Biochemist: The target is a DUF3630 family protein from Gammaproteobacteria: MSWMPISKDALENEIASQCKDISDEELAYFNKIRVPLESVKIERWGNTESGFVVAKVGATIIFYEDIEEGFEITELNEQGAISDYGASQFTLQQVINQLRASTS

The starting nanobody, numbered sequentially like the target, is: QVQLQESGGGLVQAGGSLRLSCAASGSTEIFRIMGWYRQAPGKQREFVAISKGEYTFYAGSVKGRFTISRDNAKNTVYLQMNSLEPEDTAVYYCNVKLGNTRYWGQGTQVTVSA

Predicted structure:
Amino acid sequence: MSWMPISKDALENEIASQCKDISDEELAYFNKIRVPLESVKIERWGNTESGFVVAKVGATIIFYEDIEEGFEITELNEQGAISDYGASQFTLQQVINQLRASTS
Amino acid sequence: QVQLQESGGGLVQAGGSLRLSCAASGSTEIFRIMGWYRQAPGKQREFVAISKGEYTFYAGSVKGRFTISRDNAKNTVYLQMNSLEPEDTAVYYCNVKLGNTRYWGQGTQVTVSA
């Protein structure tokens, strides 16, 4: 049976669920930087697949790595795709706080 | 309070095999996501393999040589590593997810000599 990436609706539900676990200040910041889920290509582990950008600050983006089920921080490459990111596996709270700390 | 215990690491000659085990304790739930990561000296931790429901995923550098498997009755995930190369030398970490919480093992050293 073939793997299928997370749907937009399922990711929206995941984000809403994780928003319940963050403070009012964290939520306010996330609401300032979040974008309507934006479909992008992900080049990962020898394949090209689709995923979603969740938030942007300048050239920095947050996306949901749906295989590992965690958020990652990176930048899109020149082709507008995600291709180089760590294995951070952030919760929404963690990734928000990481970005808040780096953008004073 | 999930605790992870890796075992099976060691020193092996290139071309050899090792089988890593990671036993989870402190929960009776079956983990939907269990995986292996590794960190070589001077490098960032990198993805190796993940077992997610019925699916398995592998880093390109290990595909065809490594096999992840699990025994849900024992809450244990395994990594069978065949055709080992010196570039596979690293500390290997088990990772599991329960709810929104990630748990990491302490790591087991794998050293592959020429």

Structural biologist: Every structure and binding effect here is a prediction, with no binder made or measured.

Biochemist: I'm tempted to drop the variant with I50Y, Y55D, F57L and N100H. Would I miss a better binder?

Structural biologist: No, predicted binding falls sharply. In the parent's CDR2, I50 rests on target E68, Y55 on M1, S2 and W3, and F57 on W3, W45 and I67. N100 in CDR3 only grazes the target. The variant has no reliable placement, and I can't single out one mutation.

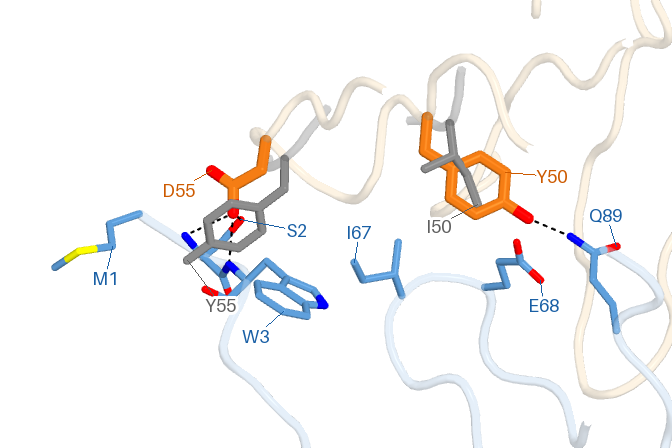
Y55D and I50Y near target M1, S2, W3, I67 and E68, with old side chains gray, new ones orange and target residues blue. The close-ups each come from a single predicted structure, whose polar contacts are dashed; a bond that most other predictions lack is treated as absent in the text.

Biochemist: Does I33V with R102Q improve binding?

Structural biologist: No, predicted binding worsens. The parent's I33, in CDR1, lies against target E69, while R102 hydrogen-bonds to Q89 and the backbone of E68 and E69. Shortening both side chains may weaken that grip, but the variant's placement is uncertain.

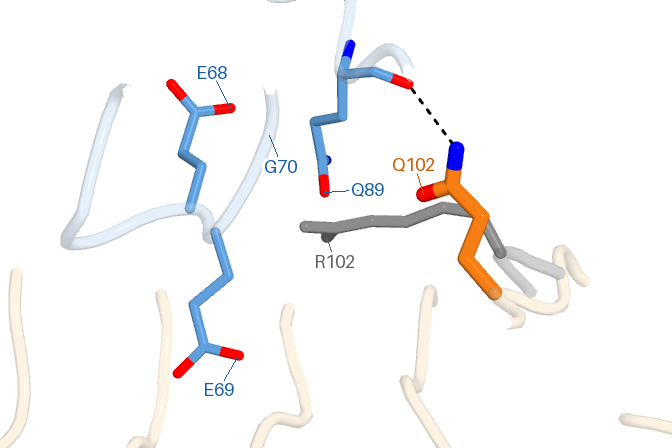
R102Q beside target E68, E69, G70 and Q89.

Biochemist: Is the binder improved by R32K with Y58M?

Structural biologist: It appears not; predicted binding hardly changes. Lysine keeps the positive charge and the salt bridge to target E69, and position 58 only brushes W45 either way. The binder's Y55 loses its hydrogen bond to the S2 backbone, at little apparent cost.

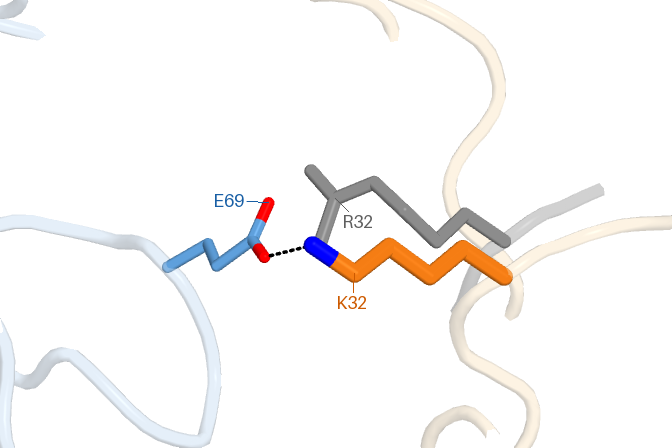
R32K beside target E69.

Biochemist: Would Y55D alone be expected to raise or lower binding?

Structural biologist: Raise it, most likely, so this becomes the parent. Aspartate still touches target M1, S2 and W3, but hydrogen-bonds to the backbone of W3 rather than S2. A short, negatively charged side chain may suit the backbone amides at the target's N terminus. The gain comes despite the binder's K97 losing its packing against E69.

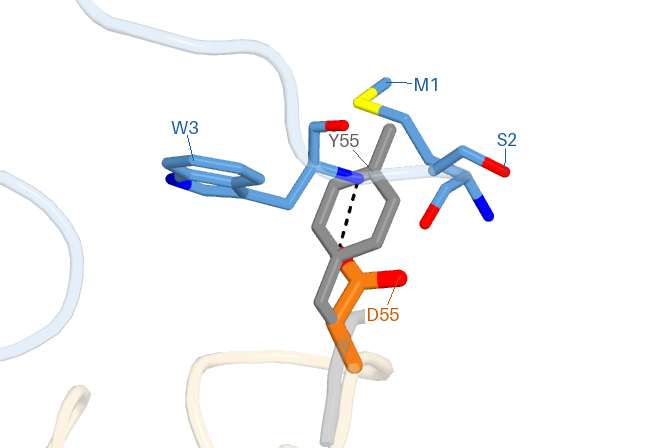
Y55D beside target M1, S2 and W3.

Biochemist: How would you classify binding with I50L and R102H: increased, decreased or unchanged?

Structural biologist: Increased, by prediction, and both carry forward. Position 50 trades target E68 for I67, a more natural hydrophobic partner. H102 keeps the backbone hydrogen bonds to E68 and E69, though not the bond to Q89. In the binder's framework, Q44 gains contacts with target D84 and G86, and R45 pairs backbone to backbone with A87. Those may outweigh the hydrogen bonds lost by binder Y37 and K97, but neither mutation alone can take the credit.

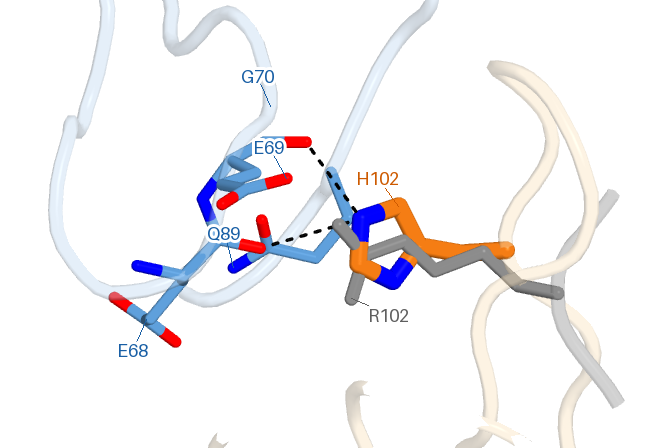
R102H beside target E68, E69, G70 and Q89.

Biochemist: Would K52V, D55S, F57V and H102L together mature affinity?

Structural biologist: No, predicted affinity erodes badly, and no convincing complex forms. The parent's K52 makes a salt bridge to target E69 and hydrogen-bonds to the backbone of D66 and I67. Valine can do neither. F57's ring and H102's hydrogen-bonding groups also go, while position 55 loses its charge, so several causes are possible.

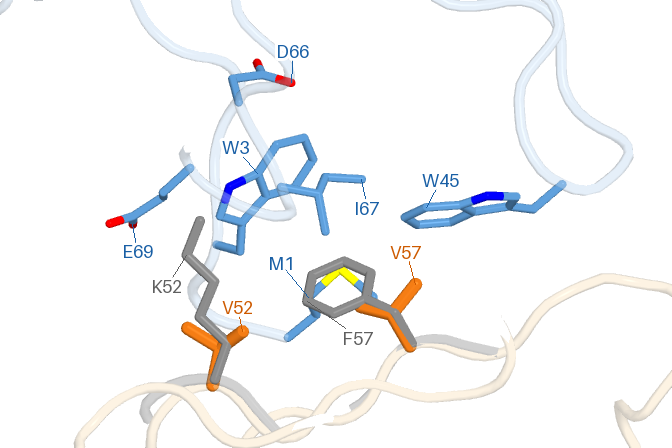
F57V and K52V overlaid on the parent's pose, near target W3, W45, D66, I67 and E69.

Biochemist: Suppose I drop the variant with E29G, I33L, G53D and N100I. Would I miss a better binder?

Structural biologist: Yes, keep it; it is predicted to bind better and becomes the parent. L33 reaches target E68 as well as E69, and I100 adds T91 to the existing contact with Q18. Positions 29 and 53 make no lasting contact before or after. Broader packing is a plausible explanation, though the four effects can't be separated.

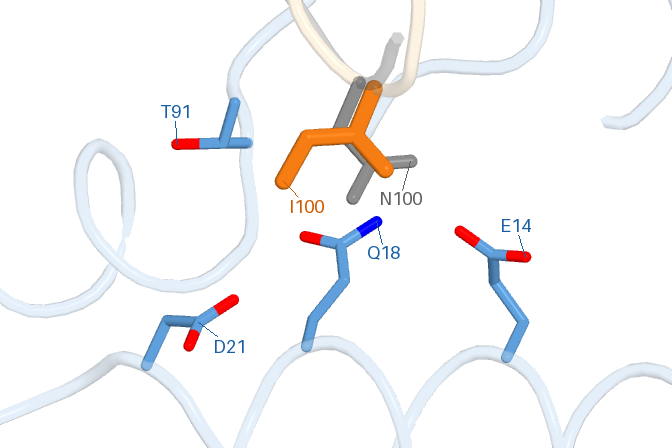
N100I near target E14, Q18, D21 and T91.

Biochemist: Does L50P with Y58H improve binding?

Structural biologist: No, predicted binding is much worse, with no dependable pose. The parent's L50 sits against target I67, whereas Y58 hardly reaches W45. I suspect the proline, which removes a backbone amide hydrogen and could distort the strand leading into CDR2.

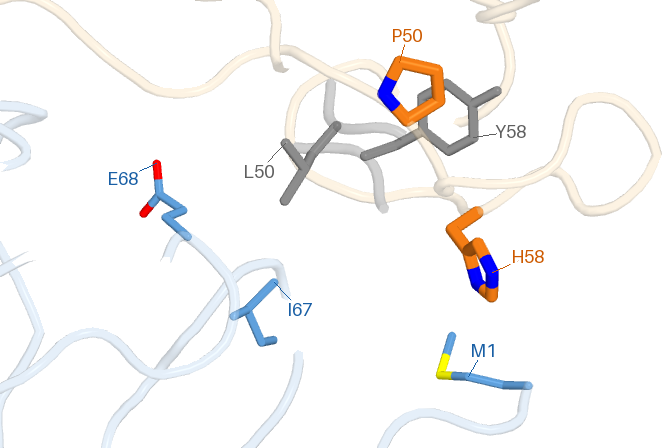
L50P and Y58H overlaid on the parent's pose, near target M1, I67 and E68.

Biochemist: Is the binder improved by L33Y with L50E?

Structural biologist: It appears not; predicted binding drops steeply, and the binder finds no clear position. The parent's two leucines cover target I67, E68 and E69. Tyrosine may crowd that stretch, and glutamate would bring a negative charge to an already acidic surface.

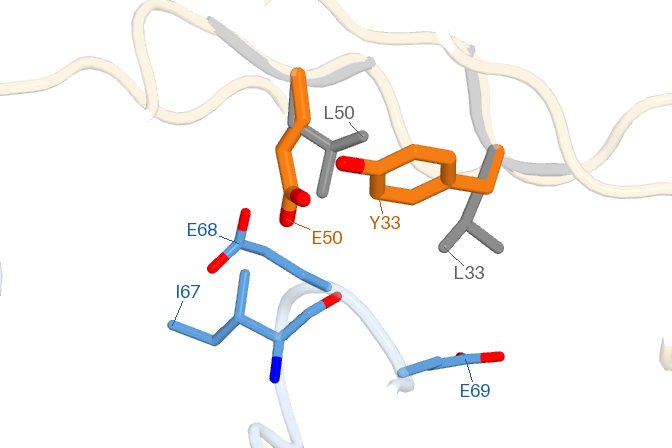
L33Y and L50E overlaid on the parent's pose, near target I67, E68 and E69.

Biochemist: Should L50R with F57I raise or lower binding?

Structural biologist: Lower it greatly, by prediction, leaving no trustworthy pose. Arginine might seem suited to an acidic target, but L50's partner is the hydrophobic I67. Isoleucine, meanwhile, probably can't match the reach of F57's ring across target M1, W3, W45 and I67.

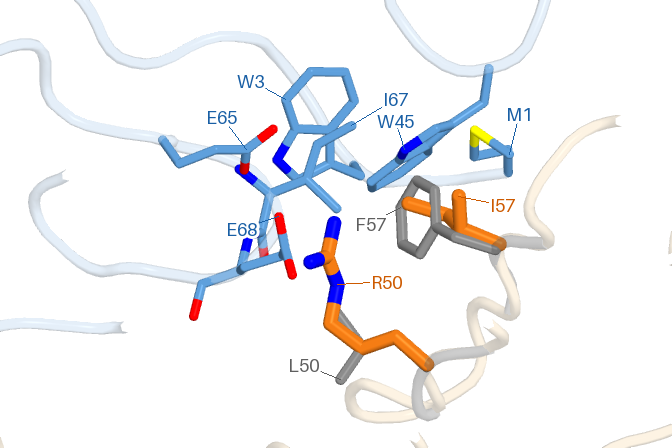
F57I and L50R overlaid on the parent's pose, near target M1, W3, W45, I67 and E68.

Biochemist: Is binding increased, decreased or unchanged by L33I with D55N?

Structural biologist: Decreased, in the prediction. I33 keeps target E69 but loses E68, as does the binder's F47. D55 hydrogen-bonds to S2 and to the backbone of S2 and W3, whereas N55 only skims them. Asparagine is about the same size, so the charge may matter, although L33I could share the blame.

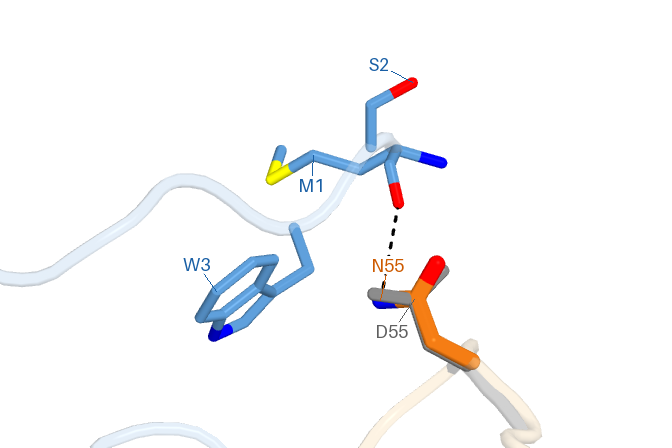
D55N beside target M1, S2 and W3.

Biochemist: Would R32Y, L33H, A59M and H102T count as affinity-maturing?

Structural biologist: No, predicted affinity falls a long way. Y32 gives up the salt bridge to target E69, and T102 swaps the backbone bonds to E68 and E69 for a bond to Q89. Binder R45 loses its bonds to A87, and D55 its bond to the S2 backbone. New hydrogen bonds from H33 and K97 to E69 apparently don't compensate. Position 59 stays marginal.

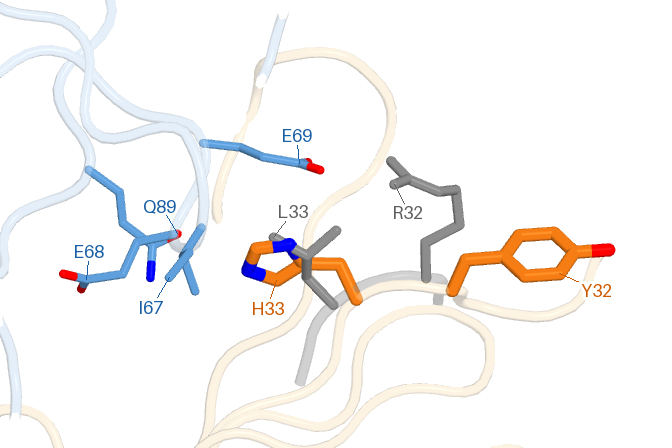
L33H and R32Y near target I67, E68, E69 and Q89.

Biochemist: If I leave K52N with T101G off the panel, do I miss a better binder?

Structural biologist: No, drop it; predicted binding is far weaker and the pose is unresolved. The parent's T101 scarcely touches target T91, so I suspect K52N. Asparagine is polar, but lacks the length and charge with which lysine links D66, I67 and E69.

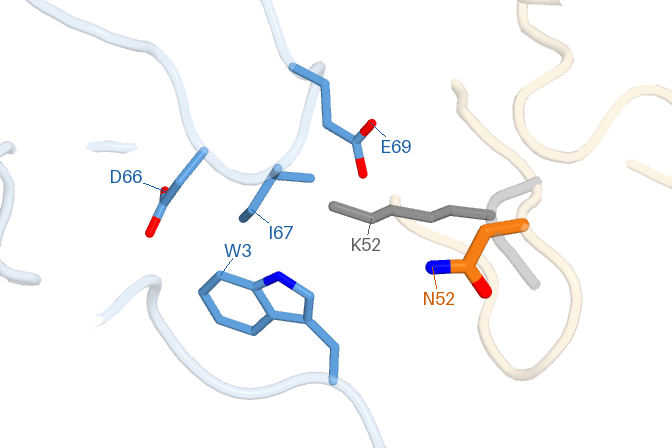
K52N overlaid on the parent's pose, near target W3, D66, I67 and E69.

Biochemist: Do R32N, L50I, K52L and D55P together improve binding?

Structural biologist: No, they make predicted binding far worse, with no credible placement. Two of the binder's salt bridges to target E69 become impossible, and proline can't reproduce D55's hydrogen bonds. L50I restores the starting residue, so it seems a less likely culprit.

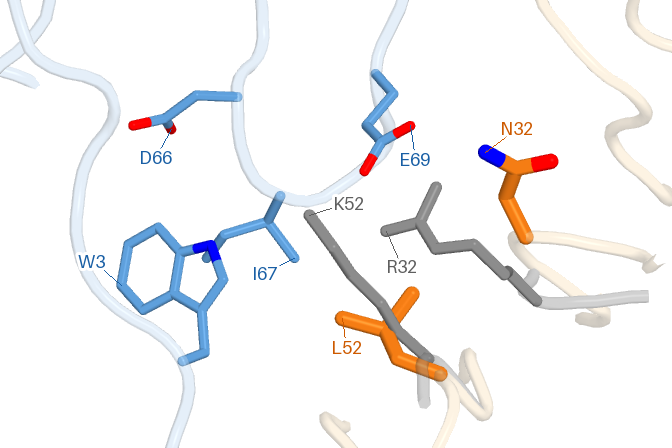
K52L and R32N overlaid on the parent's pose, near target W3, D66, I67 and E69.

Biochemist: Is the binder improved by L33I, K52S, Y58F and N95Y?

Structural biologist: It appears not; predicted binding is much poorer, and the nanobody sits differently. I33 moves from target E68 and E69 to F90. Y95 lies against G86, whereas N95 grazed Q89. S52 and F58 make no stable contact. Losing the lysine may release the original pose.

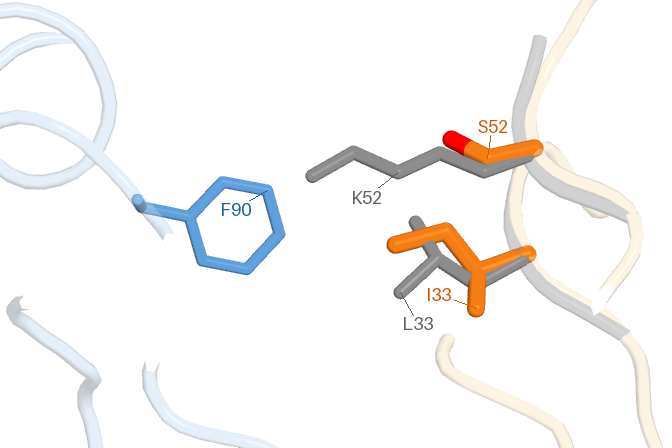
K52S and L33I with target F90, the parent overlaid on the variant's pose.

Biochemist: Would K52V alone be expected to raise or lower binding?

Structural biologist: Lower it drastically, most likely, and no reliable pose remains. This isolates K52. Its long chain lies against target W3, while its charged tip engages E69 and the D66 and I67 backbone. Valine keeps only some hydrophobic character, which appears insufficient.

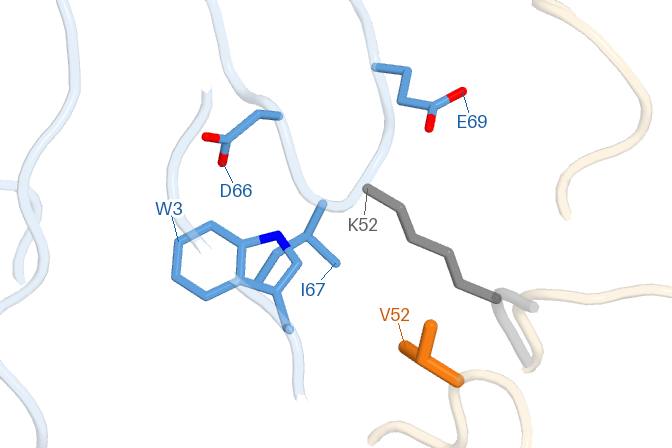
K52V near target W3, D66, I67 and E69.

Biochemist: And D55Q: increased, decreased or unchanged?

Structural biologist: Decreased, according to the prediction. Glutamine touches target S2 and W3 and keeps the W3 backbone bond, but loses the M1 contact and both hydrogen bonds to S2. As with asparagine, a neutral amide seems a poorer fit than aspartate.

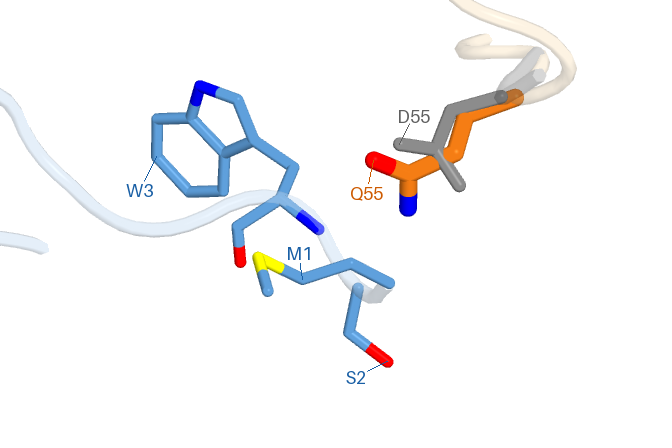
D55Q beside target M1, S2 and W3.

Biochemist: Would K52Y be an affinity-maturing mutation?

Structural biologist: No, predicted affinity erodes severely, and the complex is poorly defined. A ring could in principle stack on target W3, but tyrosine can't replace the salt bridge to E69. With both valine and tyrosine failing alone, the site seems to need lysine's charge and flexible reach.

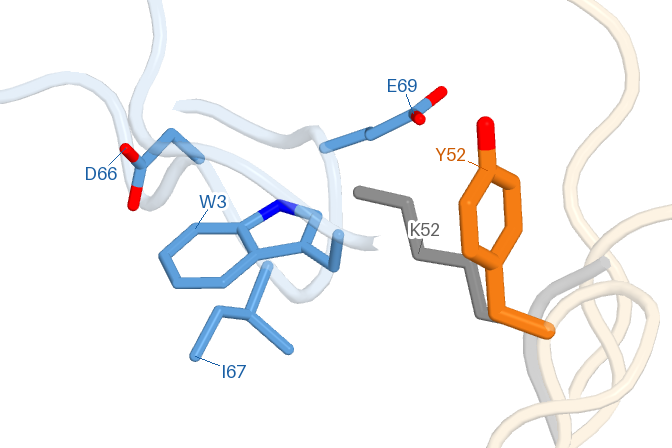
K52Y overlaid on the parent's pose, near target W3, D66, I67 and E69.

Biochemist: I'm tempted to drop L33R, D55Y, I100K and T101V, taken together. Would I miss a better binder?

Structural biologist: No, predicted binding declines heavily. K100 gains a salt bridge to target D21 and hydrogen bonds to S17, but leaves T91, as does V101. R33 loses E68 and forms no salt bridge to E69, and Y55 lacks aspartate's hydrogen bonds. Binder Q44, R45 and F47 also lose contacts. The gains at the edge apparently can't offset these losses.

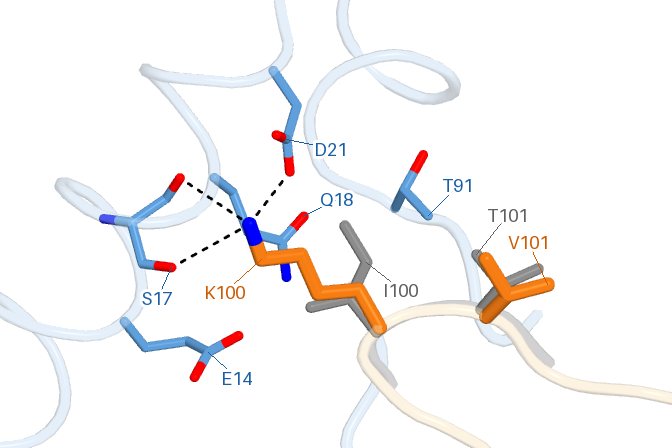
I100K and T101V near target E14, S17, Q18, D21 and T91.

Biochemist: Which design comes out best overall?

Structural biologist: The one carrying E29G, I33L, I50L, G53D, Y55D, N100I and R102H. It has a confidently modelled interface and is predicted to bind far better than the starting nanobody: QVQLQESGGGLVQAGGSLRLSCAASGSTGIFRLMGWYRQAPGKQREFVALSKDEDTFYAGSVKGRFTISRDNAKNTVYLQMNSLEPEDTAVYYCNVKLGITHYWGQGTQVTVSA

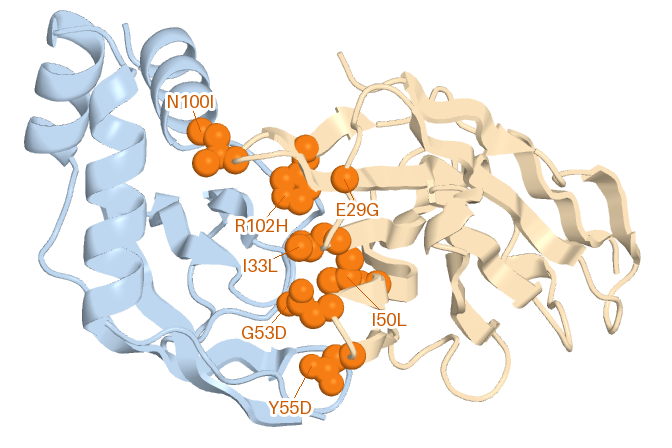
The whole final complex, with the target pale blue, the binder pale orange and side chains that differ from the start as orange spheres.

Biochemist: So what does this target want from a binder?

Structural biologist: The predictions favor positive charge placed precisely around target E69. Binder K52 has the clearest support, backed by K97 and by arginine or lysine at 32. At 55 they favor aspartate, hydrogen-bonding to the target's N-terminal residues.

They also favor hydrophobic packing: F57 across target M1, W3, W45 and I67, leucines at 33 and 50 against I67 through E69, and I100 against Q18 and T91. H102 supplies hydrogen bonds to the E68 and E69 backbone. These preferences are less certain because they come from combined mutations. The binder's framework contributes too, with Y37, Q44, R45 and W104 along target G86, A87 and Q89, and F47 against W45 and E68.

Avoid replacing K52 or exchanging D55 for a neutral amide. Be wary of shrinking F57, putting proline or charge at 50, removing the charge at 32, or gaining peripheral contacts at the expense of central ones.